# Designing an antibody against archaeal prefoldin subunit beta

The target is prefoldin subunit beta from Archaea: MTSELPPQIQNQIAQLQQVQQQVQALSMQKSQIEAMQKESKMALEELERLADDAVIYRSVGELVIKTTKEESVSKLKDREETLSLRLQSISRQEERLTARFKQLQEQIQQALGPRAQ

The starting antibody Fv, numbered sequentially along each chain: VH: QVQLQQSGPRLVRPSQTLSLTCAISGDSVSSTNVGWSWIRQSPSRGLEWLGRTEFDLEWDNDYAVSVKSRITVNPDTSRNQFTLQLNSVTPEDTALYYCARSGRYSDFGVHYALDYWGQGTLVTVSS VL: QSALTQPASVSGSPGQSITISCTGTSSHGGRIVLLNWYQQHPDKAPKVLLYEVSKRPSGVSSRFSGSKSGNTASLTISGLQAEDQADYHCSSLRMGLETVFGGGTKLTVL

Predicted structure:
């Protein structure tokens, strides 16, 4: 169907499809990071309810390692900060990519306006 | 092998614009997994990151809060270089200026480690 | 406004291990998690030694190692050599995607 359009319009449609795929991939990565943040925040809330001398274990692959409340809280706070910085970068990329998608969409509509009305 | 070559004036008068250029070989200014930064070094303030430009489907810039109102970092894909413009300079802008490549991605996130540096350009701001 | 604090100088003898600290201050605005280390010899540009606290780029000696406890990162140089005499800088990424540097540490090899 698009082969009946001018080559420049066909190229713009291909670019729009590529940008759409990239938006979907970025949104999926963003959702994964947000889920990790939520999980980390939930773990931190549970740890804060425990006594300072509570016996805590963490799983590392096949190993179960004894640790402390203080060390666990520190590691989870570090992880949350790291995820927040990465999420800030991904959110900026998503915003830029969405703006490019809108720009391409408007360019295609402008080129097709007399035909598609 | 990535190499960064700096050029630009060594003397700038107060209130003028400082402009420096960093030419890239062995990489592209539009490479998607890196960014391109300007850093300066002075005895009184040490190392000071100024700003970064990076390409990931679109161009984006980040600037240090201390210079944000006066700085622009621009890529030039046709010459494979990037530039620093710092407006309204004062003697406090006297420093050794470096360009550098910023890493972006790692296992856990964005690190922006500066893995390749230019040779440095000493810029004096005086009457 | 120093977001990261380093000692002004440290010293050690050849063959010893030394540690250089980098501590986040209130002006950093968050935890130091994406911390990098640079080595700078006189009249030369800095060279990255470590990124993300403990990761070594290709070509950097395993004598350089990094760790973090709380809000203090540490660079450890084992088997100290005369060539290690240099300035050492830490840097961190904070919110707003702004890079900040510590004040630097002069290492003297005795």

All structures and binding effects described here are predicted by computation rather than measured in a laboratory.

## 1. Light-chain G30I and R31L

Q: What happens when light-chain G30I and R31L put two hydrophobic side chains into CDR-L1?

A: Predicted binding is much weaker, so the starting antibody remains the parent sequence, the best design so far. Light-chain Gly30 only grazes target Glu81, but light-chain Arg31 forms a salt bridge with target Asp78, hydrogen-bonds to Ser74, and lies against Lys77, Asp78 and Glu81. The mutant cannot be placed reliably on the target, plausibly because leucine offers this acidic patch neither charge nor hydrogen bonds.

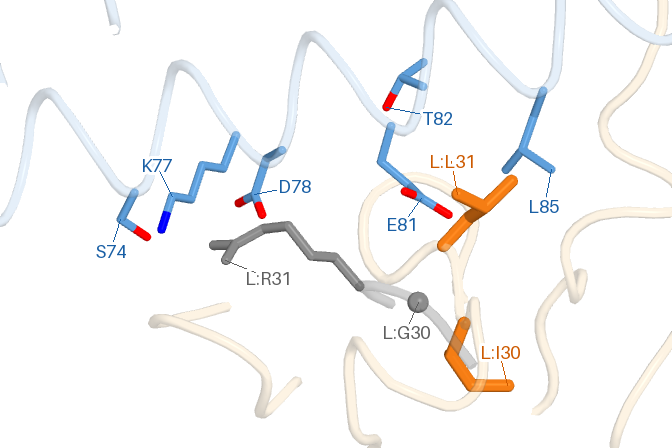
Light-chain G30I and R31L overlaid on the parent's pose, with old side chains in gray, new ones in orange, and target residues including Ser74, Asp78 and Glu81 in blue. These views use one predicted model apiece and draw its polar contacts as dashes; the text follows the consensus of the predictions, so the two can differ.

## 2. Heavy-chain V110T and light-chain R31K

Q: How do two conservative changes, heavy-chain V110T and light-chain R31K, fare?

A: They are predicted to destabilize the complex severely, and neither is kept. Heavy-chain Val110, in CDR-H3, only brushes target Ser89, so suspicion falls on light-chain position 31. Lysine keeps the charge but lacks arginine's flat guanidinium group, which can donate hydrogen bonds in several directions. Charge alone may be insufficient, though there is no dependable model of this mutant to check.

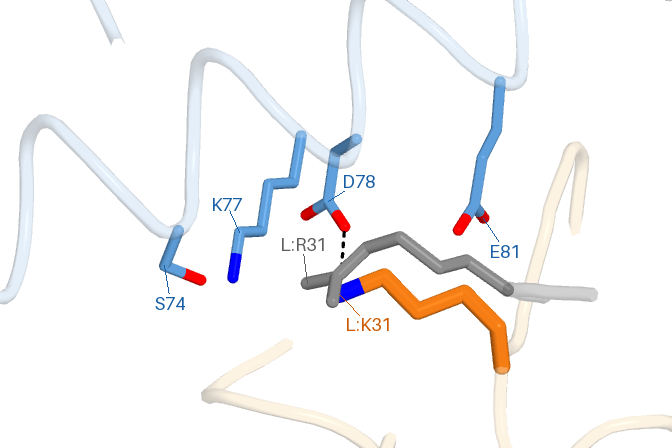
Light-chain R31K beside target Ser74, Lys77, Asp78 and Glu81.

## 3. Heavy-chain Y105L and light-chain V33K

Q: What is the effect of heavy-chain Y105L in CDR-H3 with light-chain V33K in CDR-L1?

A: The predicted effect is strongly negative, and the parent sequence stands. Heavy-chain Tyr105 has no lasting contact with the target, while light-chain Val33 rests against target Asp78 and Glu81. Lysine would seem to complement those acids, yet no clear binding arrangement emerges. A compact side chain may matter more here than an opposite charge.

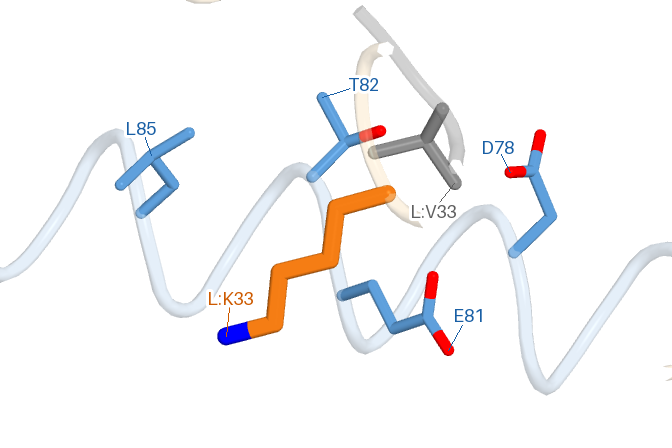
Light-chain V33K with target Asp78, Glu81, Thr82 and Leu85.

## 4. Heavy-chain L57G and light-chain L93A

Q: What comes of shortening two leucines through heavy-chain L57G and light-chain L93A?

A: Predicted binding is about the same, and the changes are not adopted. In CDR-H2, heavy-chain Leu57 sits against target Gln22 and Leu97, contacts that glycine loses. In CDR-L3, light-chain position 93 skims target Leu85 before and after. Neither leucine appears essential at this stage.

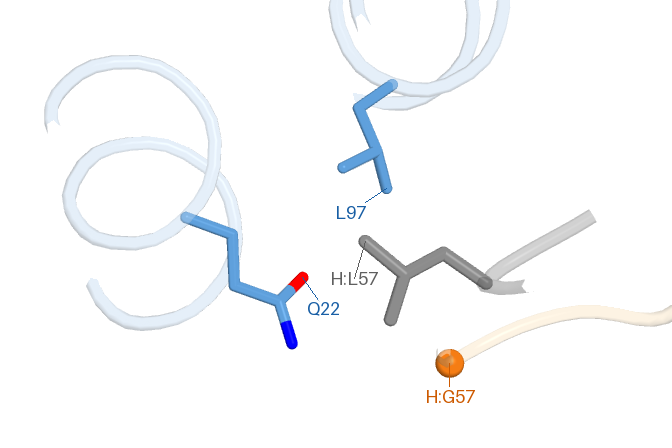
Heavy-chain L57G near target Gln22 and Leu97.

## 5. Light-chain G30H and R31A

Q: How does the complex respond to light-chain G30H and R31A?

A: The pair is expected to reduce affinity sharply and is dropped. Histidine adds bulk where glycine hardly reaches target Glu81, and alanine cannot reproduce arginine's bonds to target Ser74 and Asp78. Losing those bonds is the likelier cause, although the mutant's position on the target is too uncertain to reveal new contacts.

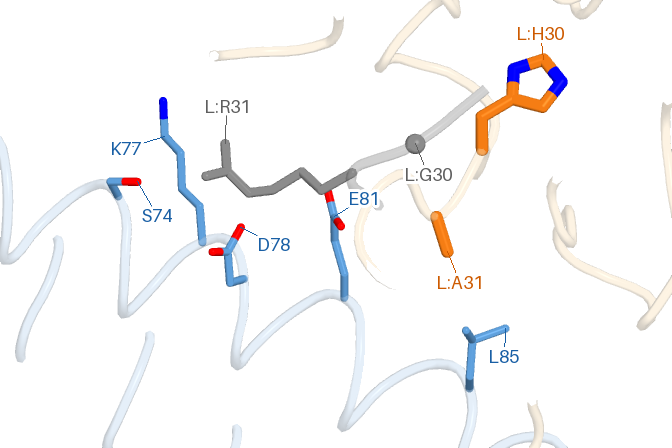
Light-chain G30H and R31A with target Ser74, Lys77, Asp78 and Glu81.

## 6. Heavy-chain F108I and light-chain R31G

Q: What do heavy-chain F108I and light-chain R31G do together?

A: They are predicted to weaken binding, so the parent sequence stays. Heavy-chain Phe108, in CDR-H3, has only a glancing contact with target Arg86. Glycine at light-chain position 31 removes the whole side chain that engages target Ser74 and Asp78, which probably matters more. Again, the mutant yields no trustworthy bound structure.

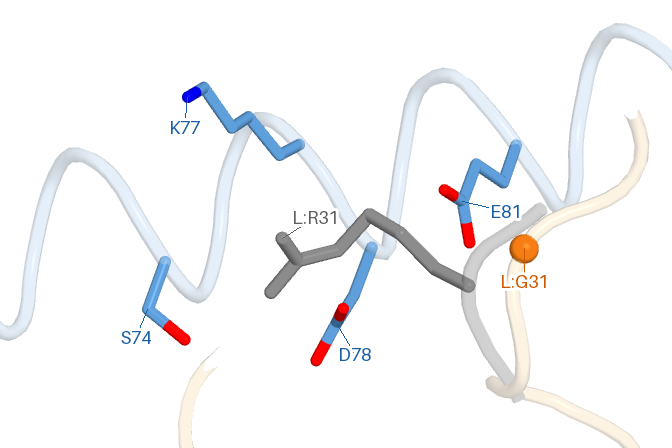
Light-chain R31G opposite target Ser74, Lys77, Asp78 and Glu81.

## 7. Heavy-chain D56R and E58L

Q: What follows when heavy-chain D56R and E58L replace two acidic residues in CDR-H2?

A: Predicted binding is stronger, and this mutant becomes the parent sequence. Heavy-chain Asp56 hydrogen-bonds to target Gln93, whereas arginine lies against that residue. Heavy-chain Leu58 gives up glutamate's salt bridge to target Arg100 but keeps the packing against Arg96 and Arg100.

Exposed polar bonds compete with water and can be worth little, while arginine's hydrocarbon stem offers leucine a nonpolar surface. That may explain the gain, but neither change can be credited alone.

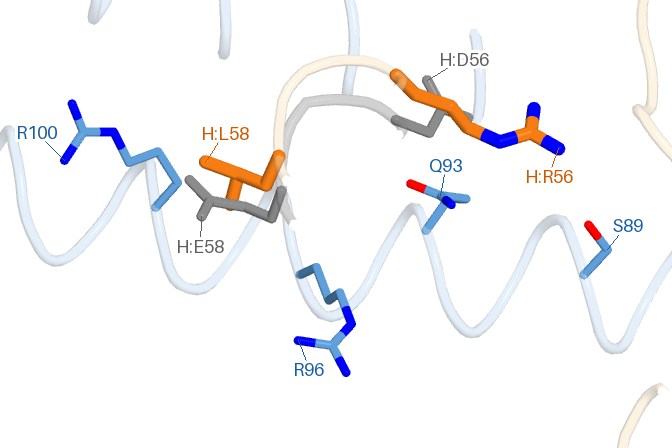
Heavy-chain D56R and E58L with target Ser89, Gln93, Arg96 and Arg100.

## 8. Heavy-chain R56T and light-chain V33T

Q: How do two threonines, from heavy-chain R56T and light-chain V33T, affect binding?

A: The predicted effect is negative, and both are discarded. Heavy-chain Thr56 scarcely reaches target Gln93, where arginine packs. Light-chain Thr33 keeps valine's contacts with target Asp78 and Glu81 and adds a hydrogen bond to Thr82. However, light-chain Leu34 loses its packing against target Thr82, as does light-chain Leu97 against target Gln88. The new bond apparently cannot repay these losses.

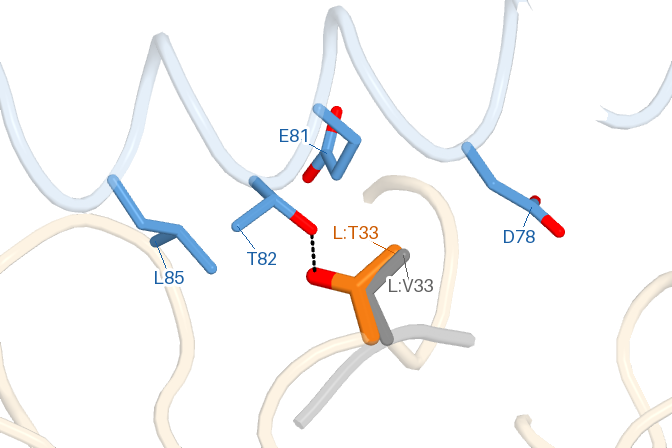
Light-chain V33T beside target Asp78, Glu81, Thr82 and Leu85.

## 9. Heavy-chain V110L and light-chain L35V

Q: What results from the hydrophobic swaps heavy-chain V110L and light-chain L35V?

A: Together they are predicted to stabilize the complex, and both join the parent sequence. Heavy-chain Val110, by now resting against target Arg86, gives way to a leucine that only brushes Leu85 and Ser89. Light-chain position 35, in CDR-L1, makes no consistent contact either way.

Elsewhere, heavy-chain Arg56 gains a hydrogen bond to target Ser89. The light chain loses some packing and the bond from its Arg31 to the backbone of target Ser74. These contacts do not readily explain the improvement.

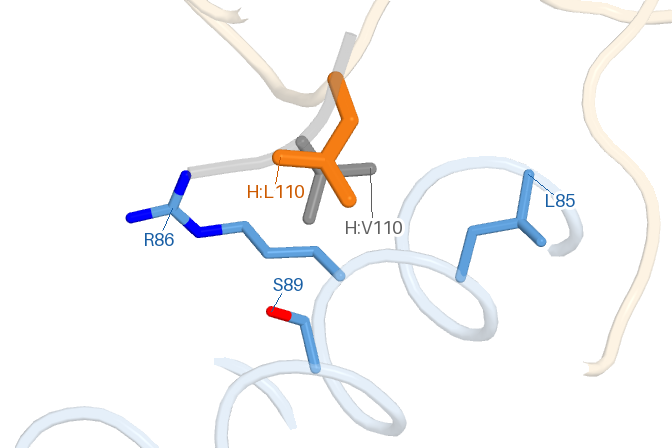
Heavy-chain V110L near target Leu85, Arg86 and Ser89.

## 10. Heavy-chain L57Y and light-chain M95S

Q: Where do heavy-chain L57Y and light-chain M95S take the design?

A: They are expected to enhance affinity and are carried forward. Heavy-chain Tyr57 covers the same target residues as the parent's leucine: Gln22, Leu26 and Leu97. In CDR-L3, light-chain Ser95 trades methionine's packing against target Ser84, Leu85 and Gln88 for a hydrogen bond to Gln88. Heavy-chain Arg56 switches its hydrogen bond from target Ser89 to Gln29, and light-chain Arg31 regains the backbone of target Ser74.

The aromatic ring may suit its partly hydrophobic patch. Since glycine is tolerated there in mutant 4, though, the serine or the shifted bonds could equally be responsible.

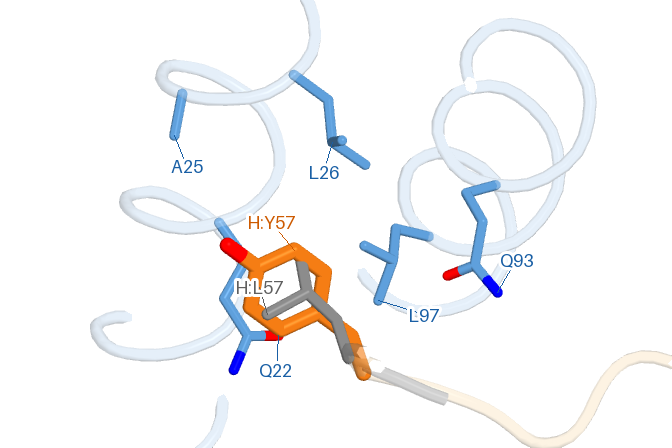
Heavy-chain L57Y with target Gln22, Ala25, Leu26, Gln93 and Leu97.

## 11. Heavy-chain E54Y and F108Y

Q: What do two tyrosines, from heavy-chain E54Y and F108Y, bring?

A: The predicted effect is neutral, leaving the parent sequence in place. Heavy-chain Glu54, in CDR-H2, forms a salt bridge with target Arg92 in the starting antibody but now only grazes it, and tyrosine just skims target Gln93. Heavy-chain Tyr108 keeps phenylalanine's packing against target Arg86 and adds a backbone hydrogen bond to it, without evident benefit.

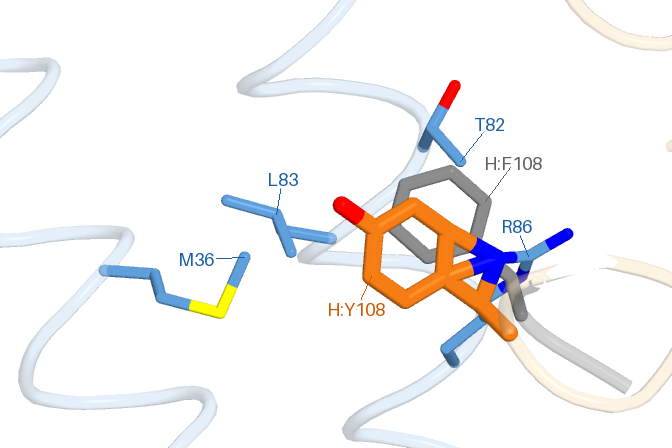
Heavy-chain F108Y among target Met36, Thr82, Leu83 and Arg86.

## 12. Heavy-chain E54Y and D107E

Q: What if heavy-chain E54Y is paired with heavy-chain D107E in CDR-H3?

A: Expected affinity hardly moves, and neither change is kept. This time heavy-chain Tyr54 hydrogen-bonds to target Arg92, while heavy-chain Glu107 loses aspartate's faint contact with target Arg86. Other contacts slip, including heavy-chain Phe108 against target Arg86, perhaps offsetting the new bond.

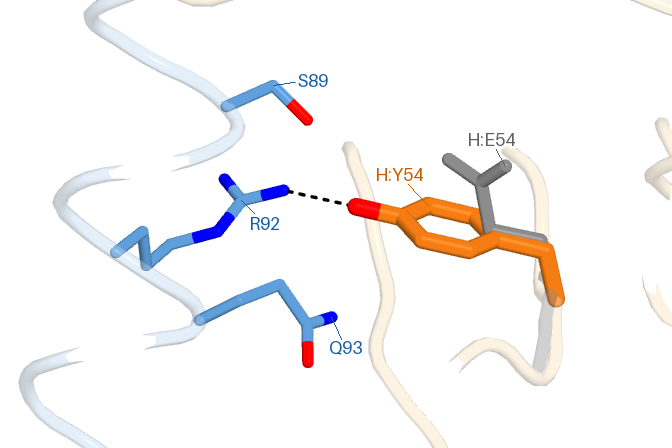
Heavy-chain E54Y beside target Ser89, Arg92 and Gln93.

## 13. Heavy-chain F108Y and H111L

Q: How does CDR-H3 respond to heavy-chain F108Y and H111L?

A: Predicted binding is essentially unchanged, so the parent sequence remains. Heavy-chain position 111 has no stable target contact with either side chain. Heavy-chain Tyr108 loses hold of target Arg86, and heavy-chain Leu110 stops packing against target Leu85 and Arg86. These loop contacts may therefore contribute little.

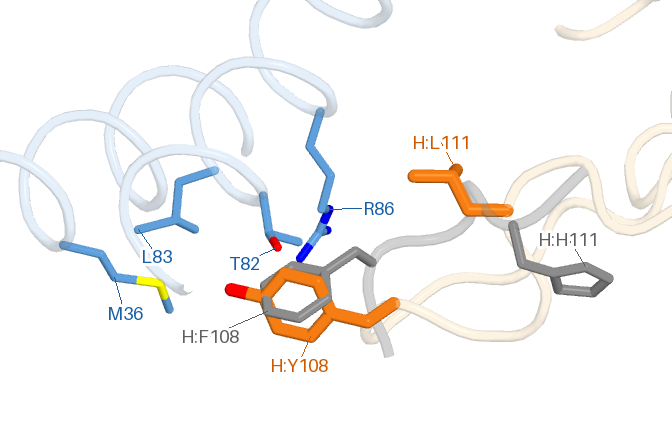
Heavy-chain F108Y and H111L with target Met36, Thr82, Leu83 and Arg86.

## 14. Heavy-chain W59D and light-chain R31Q

Q: What is the outcome of heavy-chain W59D in CDR-H2 with light-chain R31Q?

A: This pair is predicted to destabilize the complex and is set aside. Heavy-chain position 59 keeps its backbone hydrogen bond to target Arg96. Light-chain Gln31 hydrogen-bonds to target Asp78 but loses arginine's salt bridge, packing and bonds to Ser74. That is a likely cause, though removing tryptophan may also disturb CDR-H2, where heavy-chain Arg56 loses its bond to target Gln29.

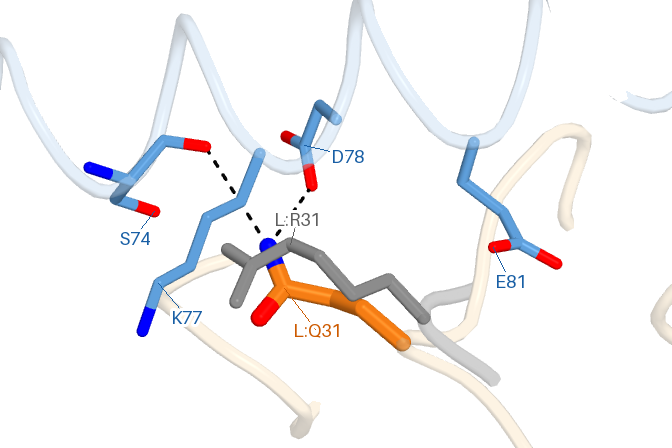
Light-chain R31Q facing target Ser74, Lys77, Asp78 and Glu81.

## 15. Heavy-chain N33T and F108Y

Q: How does heavy-chain N33T in CDR-H1 combine with heavy-chain F108Y?

A: No appreciable change in binding is predicted, and the parent sequence is retained. Neither side chain at heavy-chain position 33 engages the target steadily. Heavy-chain Tyr108 exchanges packing against target Arg86 for light touches on Met36, Thr82 and Arg86. Its shifting contacts across mutants suggest that it has no well-defined pocket.

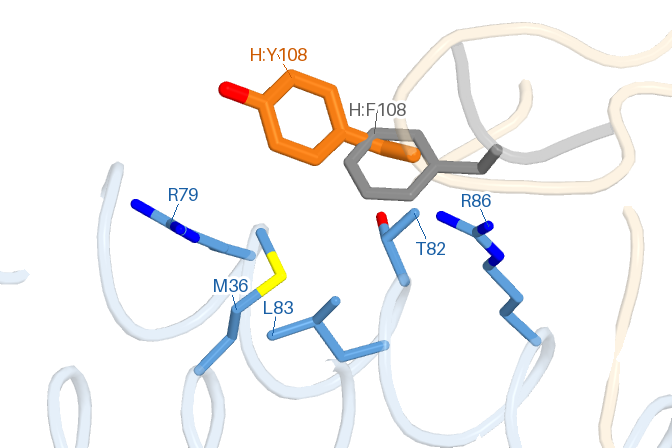
Heavy-chain F108Y near target Met36, Arg79, Thr82 and Arg86.

## What this target wants from a binder

The best design is mutant 10: VH: QVQLQQSGPRLVRPSQTLSLTCAISGDSVSSTNVGWSWIRQSPSRGLEWLGRTEFRYLWDNDYAVSVKSRITVNPDTSRNQFTLQLNSVTPEDTALYYCARSGRYSDFGLHYALDYWGQGTLVTVSS VL: QSALTQPASVSGSPGQSITISCTGTSSHGGRIVLVNWYQQHPDKAPKVLLYEVSKRPSGVSSRFSGSKSGNTASLTISGLQAEDQADYHCSSLRSGLETVFGGGTKLTVL

It carries heavy-chain D56R, L57Y, E58L and V110L with light-chain L35V and M95S. Its predicted binding is much stronger than the starting antibody's, with moderate confidence in the modelled interface.

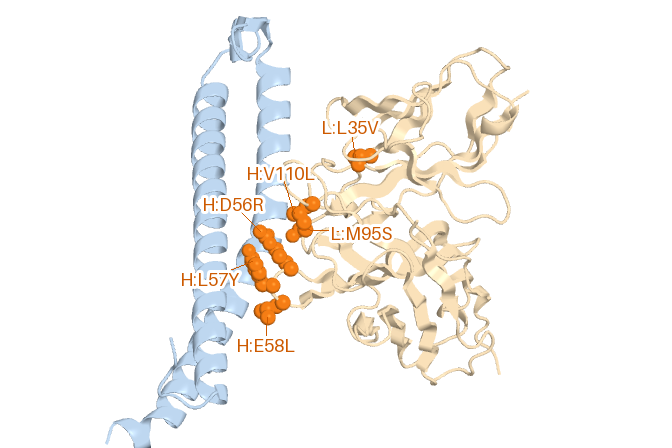
The final complex, with the target in pale blue, the antibody in pale orange, and side chains that differ from the start as orange spheres.

On this helical surface, the predictions favor arginine at light-chain position 31, joining light-chain Lys68 in salt bridges to target Asp78. Every mutant replacing it, even with lysine, has weaker predicted binding, although each also carries another change. With the same caveat, compact, nonpolar valine is favored over lysine or threonine at light-chain position 33. Farther along, light-chain Ser95 offers target Gln88 a small polar partner, while light-chain Leu93 and Leu97 and heavy-chain Leu110 cover target Leu85.

At the basic end of the site, the favored design keeps heavy-chain Asp60 and Asp62 paired with target Arg92, with the former also reaching Arg96. Beside them, heavy-chain Arg56, Tyr57 and Leu58 supply long, aromatic and aliphatic side chains that pack around target Gln93, Leu26, Arg96 and Leu97.

The predictions show no gain from tyrosine at heavy-chain positions 54 or 108. They argue against disturbing the light-chain arginine, and against choosing a residue solely for an opposite charge or an extra hydrogen bond without regard to the packing around it.